Designing an antibody Fv against toxin HicA

The target is toxin HicA: MPKLRPEKPTEVIRKLRQLGFEGPFGGGRHPVMRRPQTGKKISVPMHKGQDLPIGTLRAILRAVGISIEEWAKL

The starting antibody has these heavy and light variable domains: VH: QVQLVQSGAEVKKPGSSVKVSCKASGGDFRYQAIHWVRQAPGQGLEYLGYILPITKDTNYNEKFKGRVTITADKSTSTAYMELSSLRSEDTAVYYCARASSPSERENQNYWGQGTMVTVSS VL: DVVMTQSPLSLPVTLGQPASISCRSSQSEVDDYGYHEVYWFQQRPGQSPRRLIYKVSNRDSGVPDRFSGSGSGTDFTLKISRVEAEDVGVYYCMQRTHNYVTFGQGTKLEIK

Antibody residues carry the prefix H: or L:, and unprefixed residues belong to HicA. Numbering is sequential along each chain, not an antibody scheme. Every structure and binding effect here is computed, not measured.

The site centers on the HicA loop from Pro36 to Thr38, flanked by strands bearing the basic Arg34, Arg35, Lys40 and Lys41. The heavy chain meets Gln37 and extends toward Leu19 and Leu74, while the light chain reaches Glu22, Phe25 and Val32. Each mutant is compared with the baseline, the best design so far.

Does the mutant with L:valine 101 to threonine retain less affinity than the starting design? No, it is predicted to hold far more. Threonine exchanges a methyl for a hydroxyl in CDR-L3, but neither residue keeps hold of HicA, so the contacts do not explain the gain. This becomes the baseline.

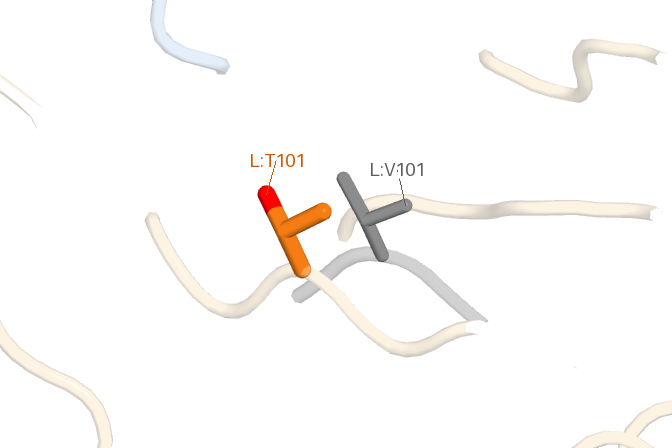
L:valine 101 to threonine, with the old side chain gray and the new one orange; target residues, blue in close-ups, are too distant to appear. Here and below, any dashes link polar atoms that lie close in one sampled model; the text goes by what most predictions agree on, which may be fewer bonds.

Do L:valine 30 to alanine, L:tyrosine 33 to glutamine and L:lysine 55 to valine together improve, impair or maintain binding? They are predicted to impair it greatly. L:Tyr33 lies against Phe25, Gly26 and Val32, a surface that glutamine only grazes. L:Val55 loses the salt bridge to Glu22, while L:30 has no lasting contact either way. Both losses plausibly matter, but their shares are unknown.

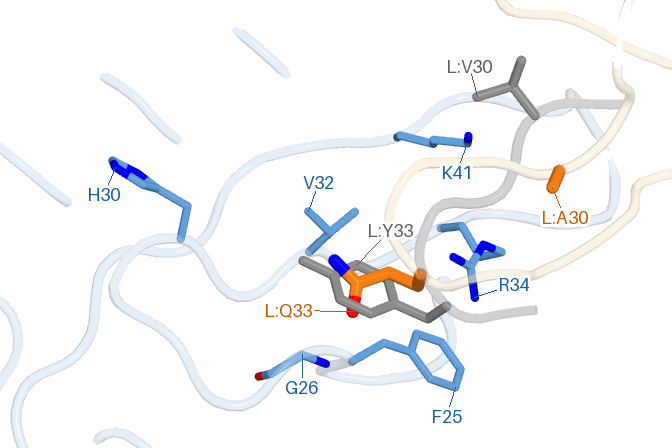
L:tyrosine 33 to glutamine and L:valine 30 to alanine, with Phe25, Gly26 and Val32.

Is L:arginine 96 to tryptophan a gain, a loss or a wash? A large predicted loss. This CDR-L3 arginine hydrogen-bonds to the backbone of Pro36 and Gln37. Tryptophan still rests on Thr38 and Gly39 but makes neither bond, suggesting that bulk alone is not enough.

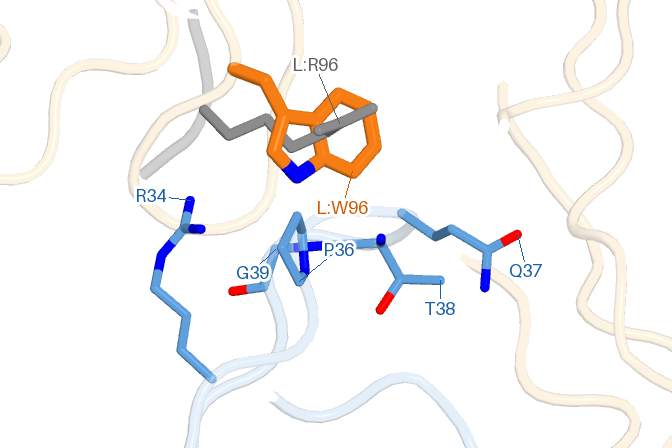
L:arginine 96 to tryptophan, beside Pro36, Gln37, Thr38 and Gly39.

Does L:lysine 55 to asparagine leave less affinity than the baseline has? Yes, the mutant is predicted to retain less. The short, neutral side chain in CDR-L2 gives up the salt bridge to Glu22 and the contact with Pro36. The bridges from H:Asp57 to Arg35 and Lys40 also disappear, so the cost may extend beyond this spot.

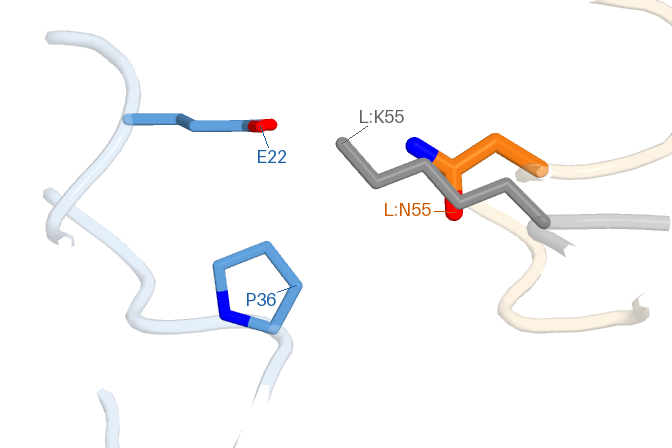
L:lysine 55 to asparagine, with Glu22 and Pro36.

Would you expect H:aspartate 57 to glutamate plus H:serine 101 to leucine to improve, impair or maintain binding? The prediction is an improvement. The longer acid in CDR-H2 keeps the salt bridges to Arg35 and Lys40, and H:101 only brushes Gln37 before and after. H:Lys74 loses its bridge to Glu70, so the contacts offer no clear reason for the gain. Both replacements join the baseline.

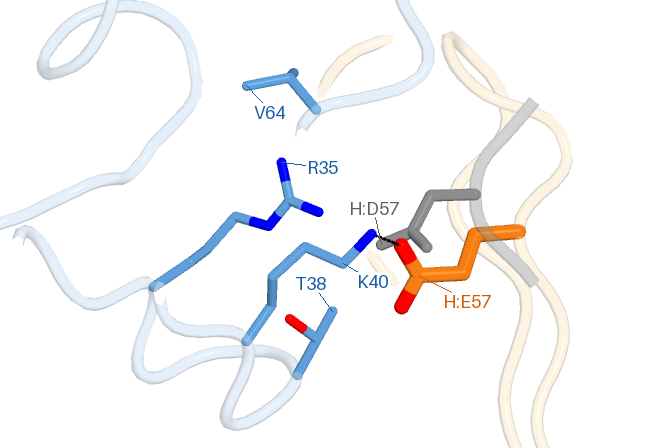
H:aspartate 57 to glutamate, with Arg35, Thr38 and Lys40.

A quick check on L:tyrosine 35 to phenylalanine: gain, loss or wash? A predicted wash. Either ring in CDR-L1 sits against Phe25 and Arg34, so the hydroxyl seems dispensable. The baseline keeps tyrosine.

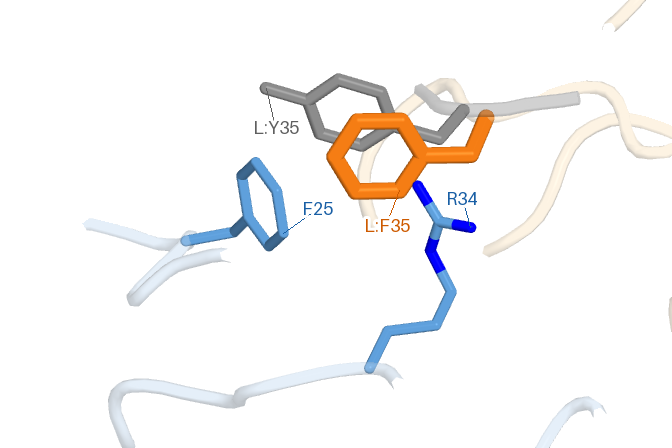
L:tyrosine 35 to phenylalanine, beside Phe25 and Arg34.

Does the mutant with H:histidine 35 to leucine retain less affinity? Yes, its predicted affinity is lower. This CDR-H1 histidine hydrogen-bonds to the Gln37 backbone. Leucine's side chain cannot do so and scarcely reaches Gln37, which probably accounts for the loss.

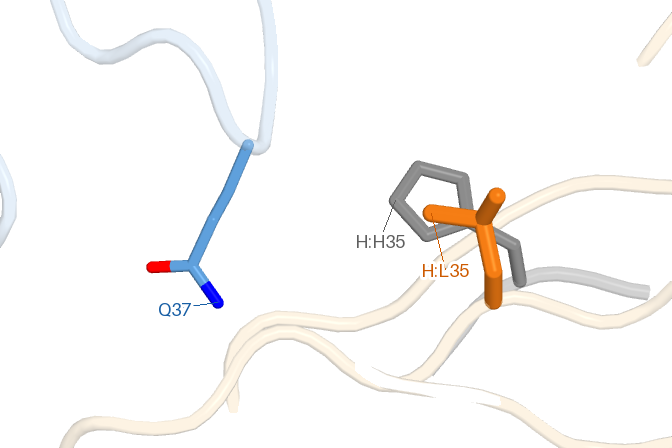
H:histidine 35 to leucine, near Gln37.

Does L:aspartate 32 to threonine improve, impair or maintain binding? It is expected to roughly maintain it. Neither side chain engages HicA steadily from this CDR-L1 position, consistent with the charge mattering little. Aspartate stays.

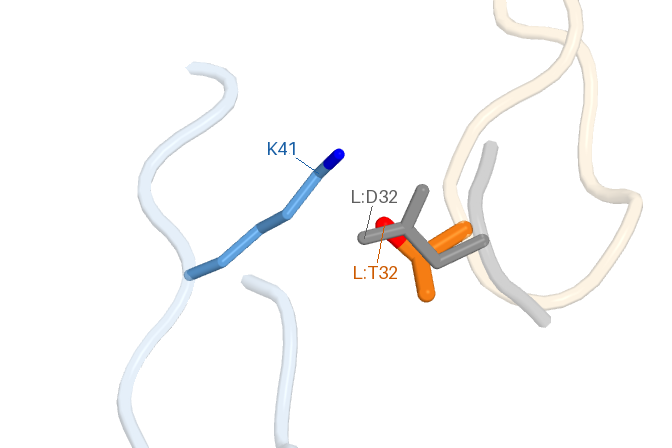
L:aspartate 32 to threonine, with Lys41.

What about H:tyrosine 31 to asparagine with L:tyrosine 35 to histidine: gain, loss or wash? A computed loss. H:Asn31 keeps contact with Leu19 and bonds to the Gln18 backbone, but loses Leu74 and the backbone hydrogen bond to Gln37. L:His35 holds Phe25 but releases Arg34. Smaller side chains may cover these surfaces less well, and new heavy-chain contacts with Ile66 and Glu70 do not compensate.

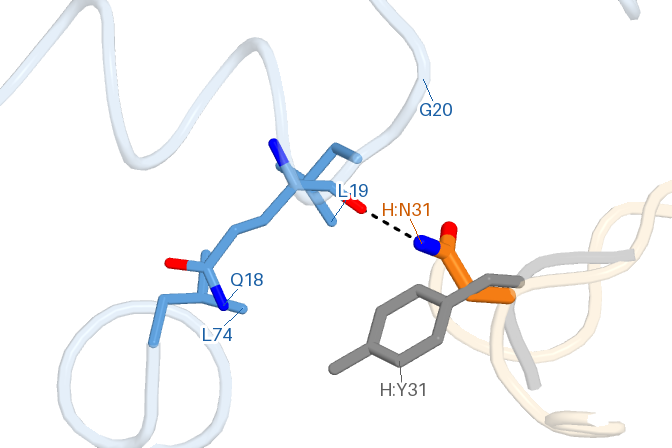
H:tyrosine 31 to asparagine, with Gln18, Leu19 and Leu74.

Is less affinity retained with H:proline 102 to threonine, L:tyrosine 33 to lysine and L:tyrosine 35 to tryptophan? Yes, less is predicted. Tryptophan spreads onto Val32, Met33 and Lys41, but L:Lys33 merely skims Phe25, losing tyrosine's packing and its hydrogen bond to the His30 backbone. H:Thr102 leaves Gly20, and contacts with Gln37 pass from H:Ala33 to CDR-H3. No single replacement can be blamed.

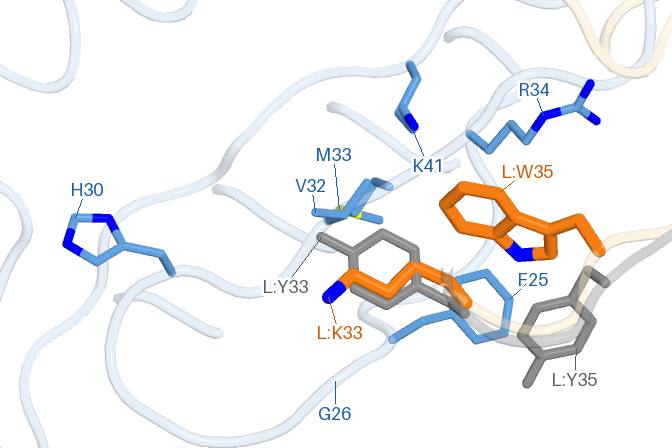
L:tyrosine 35 to tryptophan and L:tyrosine 33 to lysine, with Phe25, Val32, Arg34 and Lys41.

Will L:arginine 96 to aspartate improve, impair or maintain binding? Modelled binding is severely impaired. In this baseline arginine rests against Thr38, whereas the short, oppositely charged aspartate hardly reaches the loop. L:Tyr33 also loses Gly26 and L:Tyr35 loses Arg34, so arginine may help seat the light chain.

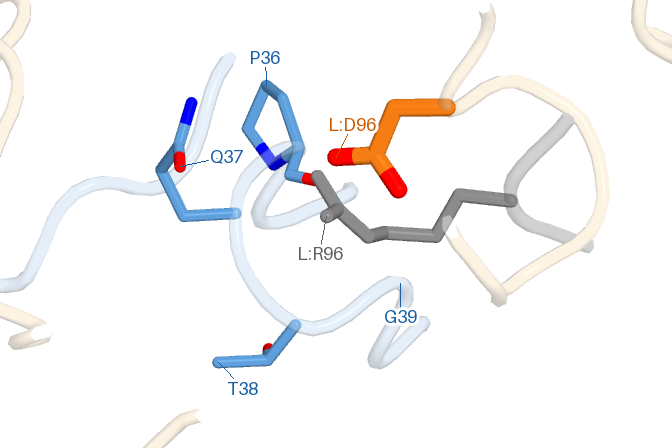
L:arginine 96 to aspartate, with Pro36 through Gly39.

Taken together, are H:tyrosine 50 to glutamine, H:proline 102 to glutamine and L:lysine 55 to tyrosine a gain, a loss or a wash? A large computed loss. The original residues contact Thr38, Gly20 and Glu22, respectively. The mutant cannot be placed reliably on HicA, so its contacts are unknown, although tyrosine lacks the charge for lysine's salt bridge.

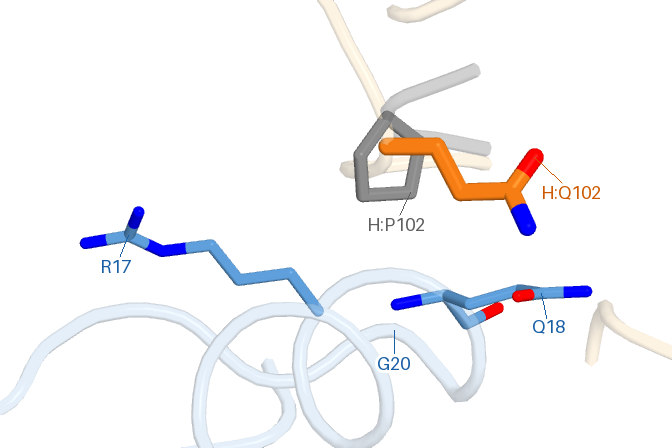
H:proline 102 to glutamine, with the mutant laid onto the earlier design's pose near Arg17, Gln18 and Gly20.

Does a mutant combining H:arginine 30 to lysine, H:proline 102 to threonine and L:arginine 96 to lysine retain less affinity? Yes, far less by prediction. H:Lys30 loses arginine's salt bridge to Glu70, and H:Thr102 leaves Gly20. L:Lys96 bonds to the backbone of Pro36 and Gln37 but gives up Thr38, while H:Glu57 loses its bridge to Lys40. Preserving charge does not preserve this interface, though the individual effects remain entangled.

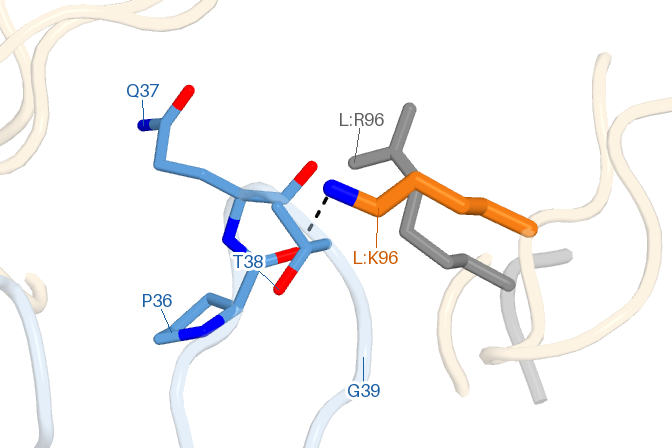
L:arginine 96 to lysine, with Pro36, Gln37 and Thr38.

Do H:tyrosine 31 to histidine, H:threonine 55 to aspartate and L:tyrosine 39 to phenylalanine improve, impair or maintain binding? They are expected to impair it sharply. In the baseline, H:Tyr31 covers Leu19 and Leu74, H:Thr55 meets Gly65, and L:Tyr39 grazes Pro36. More polar heavy-chain residues may suit that nonpolar surface poorly, but the mutant's placement is too uncertain to tell.

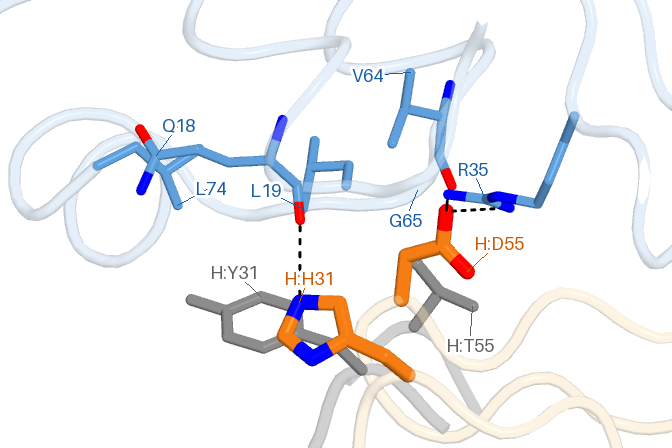
H:tyrosine 31 to histidine and H:threonine 55 to aspartate, with Leu19, Val64, Gly65 and Leu74.

A quick check on H:tyrosine 31 to phenylalanine: gain, loss or wash? A predicted gain. This CDR-H1 residue keeps Leu19, Leu74 and its backbone hydrogen bond to Gln37, and adds Gln18. H:Ile54 and H:Thr55 now reach Ile66, and H:Lys74 regains Glu70. Without the hydroxyl, the ring may settle better among the leucines. The replacement joins the baseline.

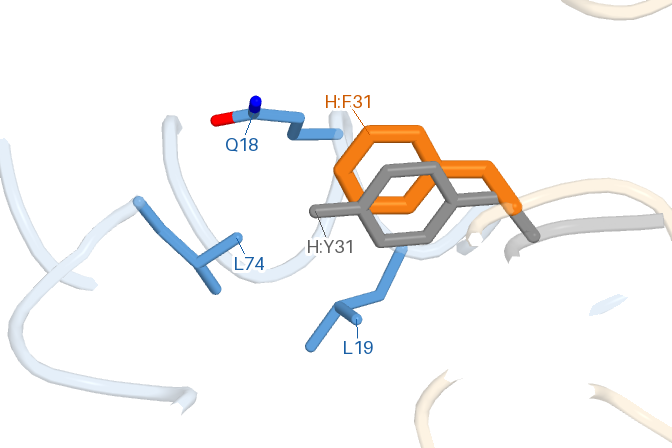
H:tyrosine 31 to phenylalanine, beside Gln18, Leu19 and Leu74.

Do H:leucine 52 to glutamate, H:glutamate 57 to alanine and L:arginine 96 to tyrosine leave less affinity? Yes, computed affinity falls. H:Glu52 takes over the salt bridges to Arg35 and Lys40 from H:57. L:Tyr96 bonds to the backbone of Thr38 and Gly39 instead of Pro36. The antibody shifts, and despite new contacts, H:Phe31 and H:Ala33 lose their backbone bonds to Gln37, a possible source of the loss.

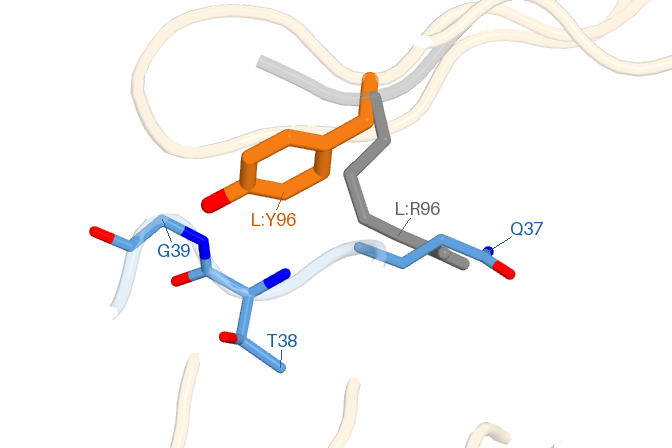
L:arginine 96 to tyrosine near Gln37, Thr38 and Gly39, with the old binder laid onto the new pose.

Would H:threonine 55 to leucine, L:glutamate 37 to aspartate and L:asparagine 99 to glutamate improve, impair or maintain binding? They are predicted to improve it. H:Leu55 keeps Ile66 but leaves Val64 and Gly65, and L:Asp37 stays at the fringe near Pro36. Unlike asparagine, L:Glu99 rests against Gly39 and Lys40. An acid may suit that basic patch, but no replacement is tested alone, and the H:Lys74 bridge to Glu70 is lost. All three are carried forward.

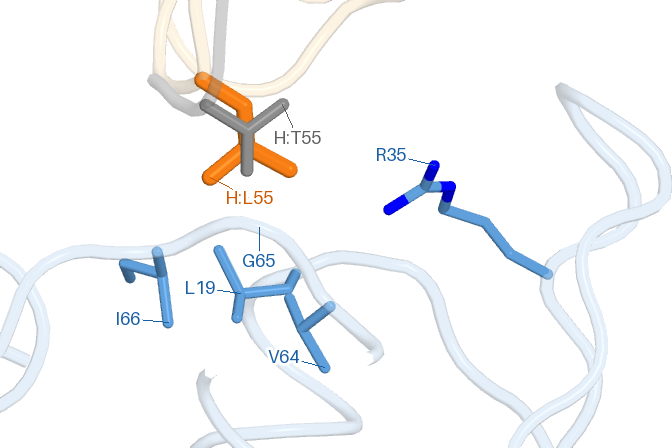
H:threonine 55 to leucine, with Val64, Gly65 and Ile66.

This mutant is the best overall, with a confidently modelled interface and far better predicted binding than the start: VH: QVQLVQSGAEVKKPGSSVKVSCKASGGDFRFQAIHWVRQAPGQGLEYLGYILPILKETNYNEKFKGRVTITADKSTSTAYMELSSLRSEDTAVYYCARASLPSERENQNYWGQGTMVTVSS VL: DVVMTQSPLSLPVTLGQPASISCRSSQSEVDDYGYHDVYWFQQRPGQSPRRLIYKVSNRDSGVPDRFSGSGSGTDFTLKISRVEAEDVGVYYCMQRTHEYTTFGQGTKLEIK

It carries H:Phe31, H:Leu55, H:Glu57, H:Leu101, L:Asp37, L:Glu99 and L:Thr101.

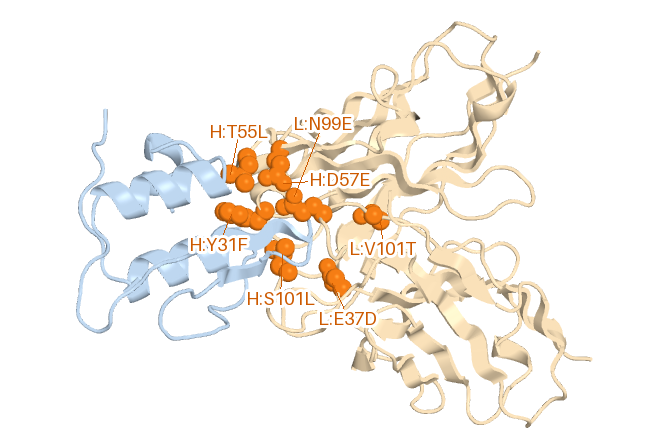
The final complex, with HicA pale blue, the antibody pale orange and the side chains that differ from the start as orange spheres.

The predictions favor a binder that grips HicA's central loop, with H:His35 and the backbones of H:Phe31 and H:Ala33 hydrogen-bonding to Gln37, and L:Arg96 lying along Thr38 and Gly39. Around it, they favor aromatic rings: phenylalanine at H:31 against Leu19 and Leu74, tyrosine or phenylalanine at L:35, and probably tyrosine at L:33. Charges are best matched, with L:Lys55 facing Glu22 and an acid at H:57 facing Arg35 and Lys40. Threonine is also favored at L:101, though it makes no steady contact.

The predictions argue against replacing L:Arg96, removing the charge at L:55 or making H:35 nonpolar. Smaller polar residues at H:31 and nonaromatic ones at L:33 also look unfavorable, though that evidence comes only from combined replacements.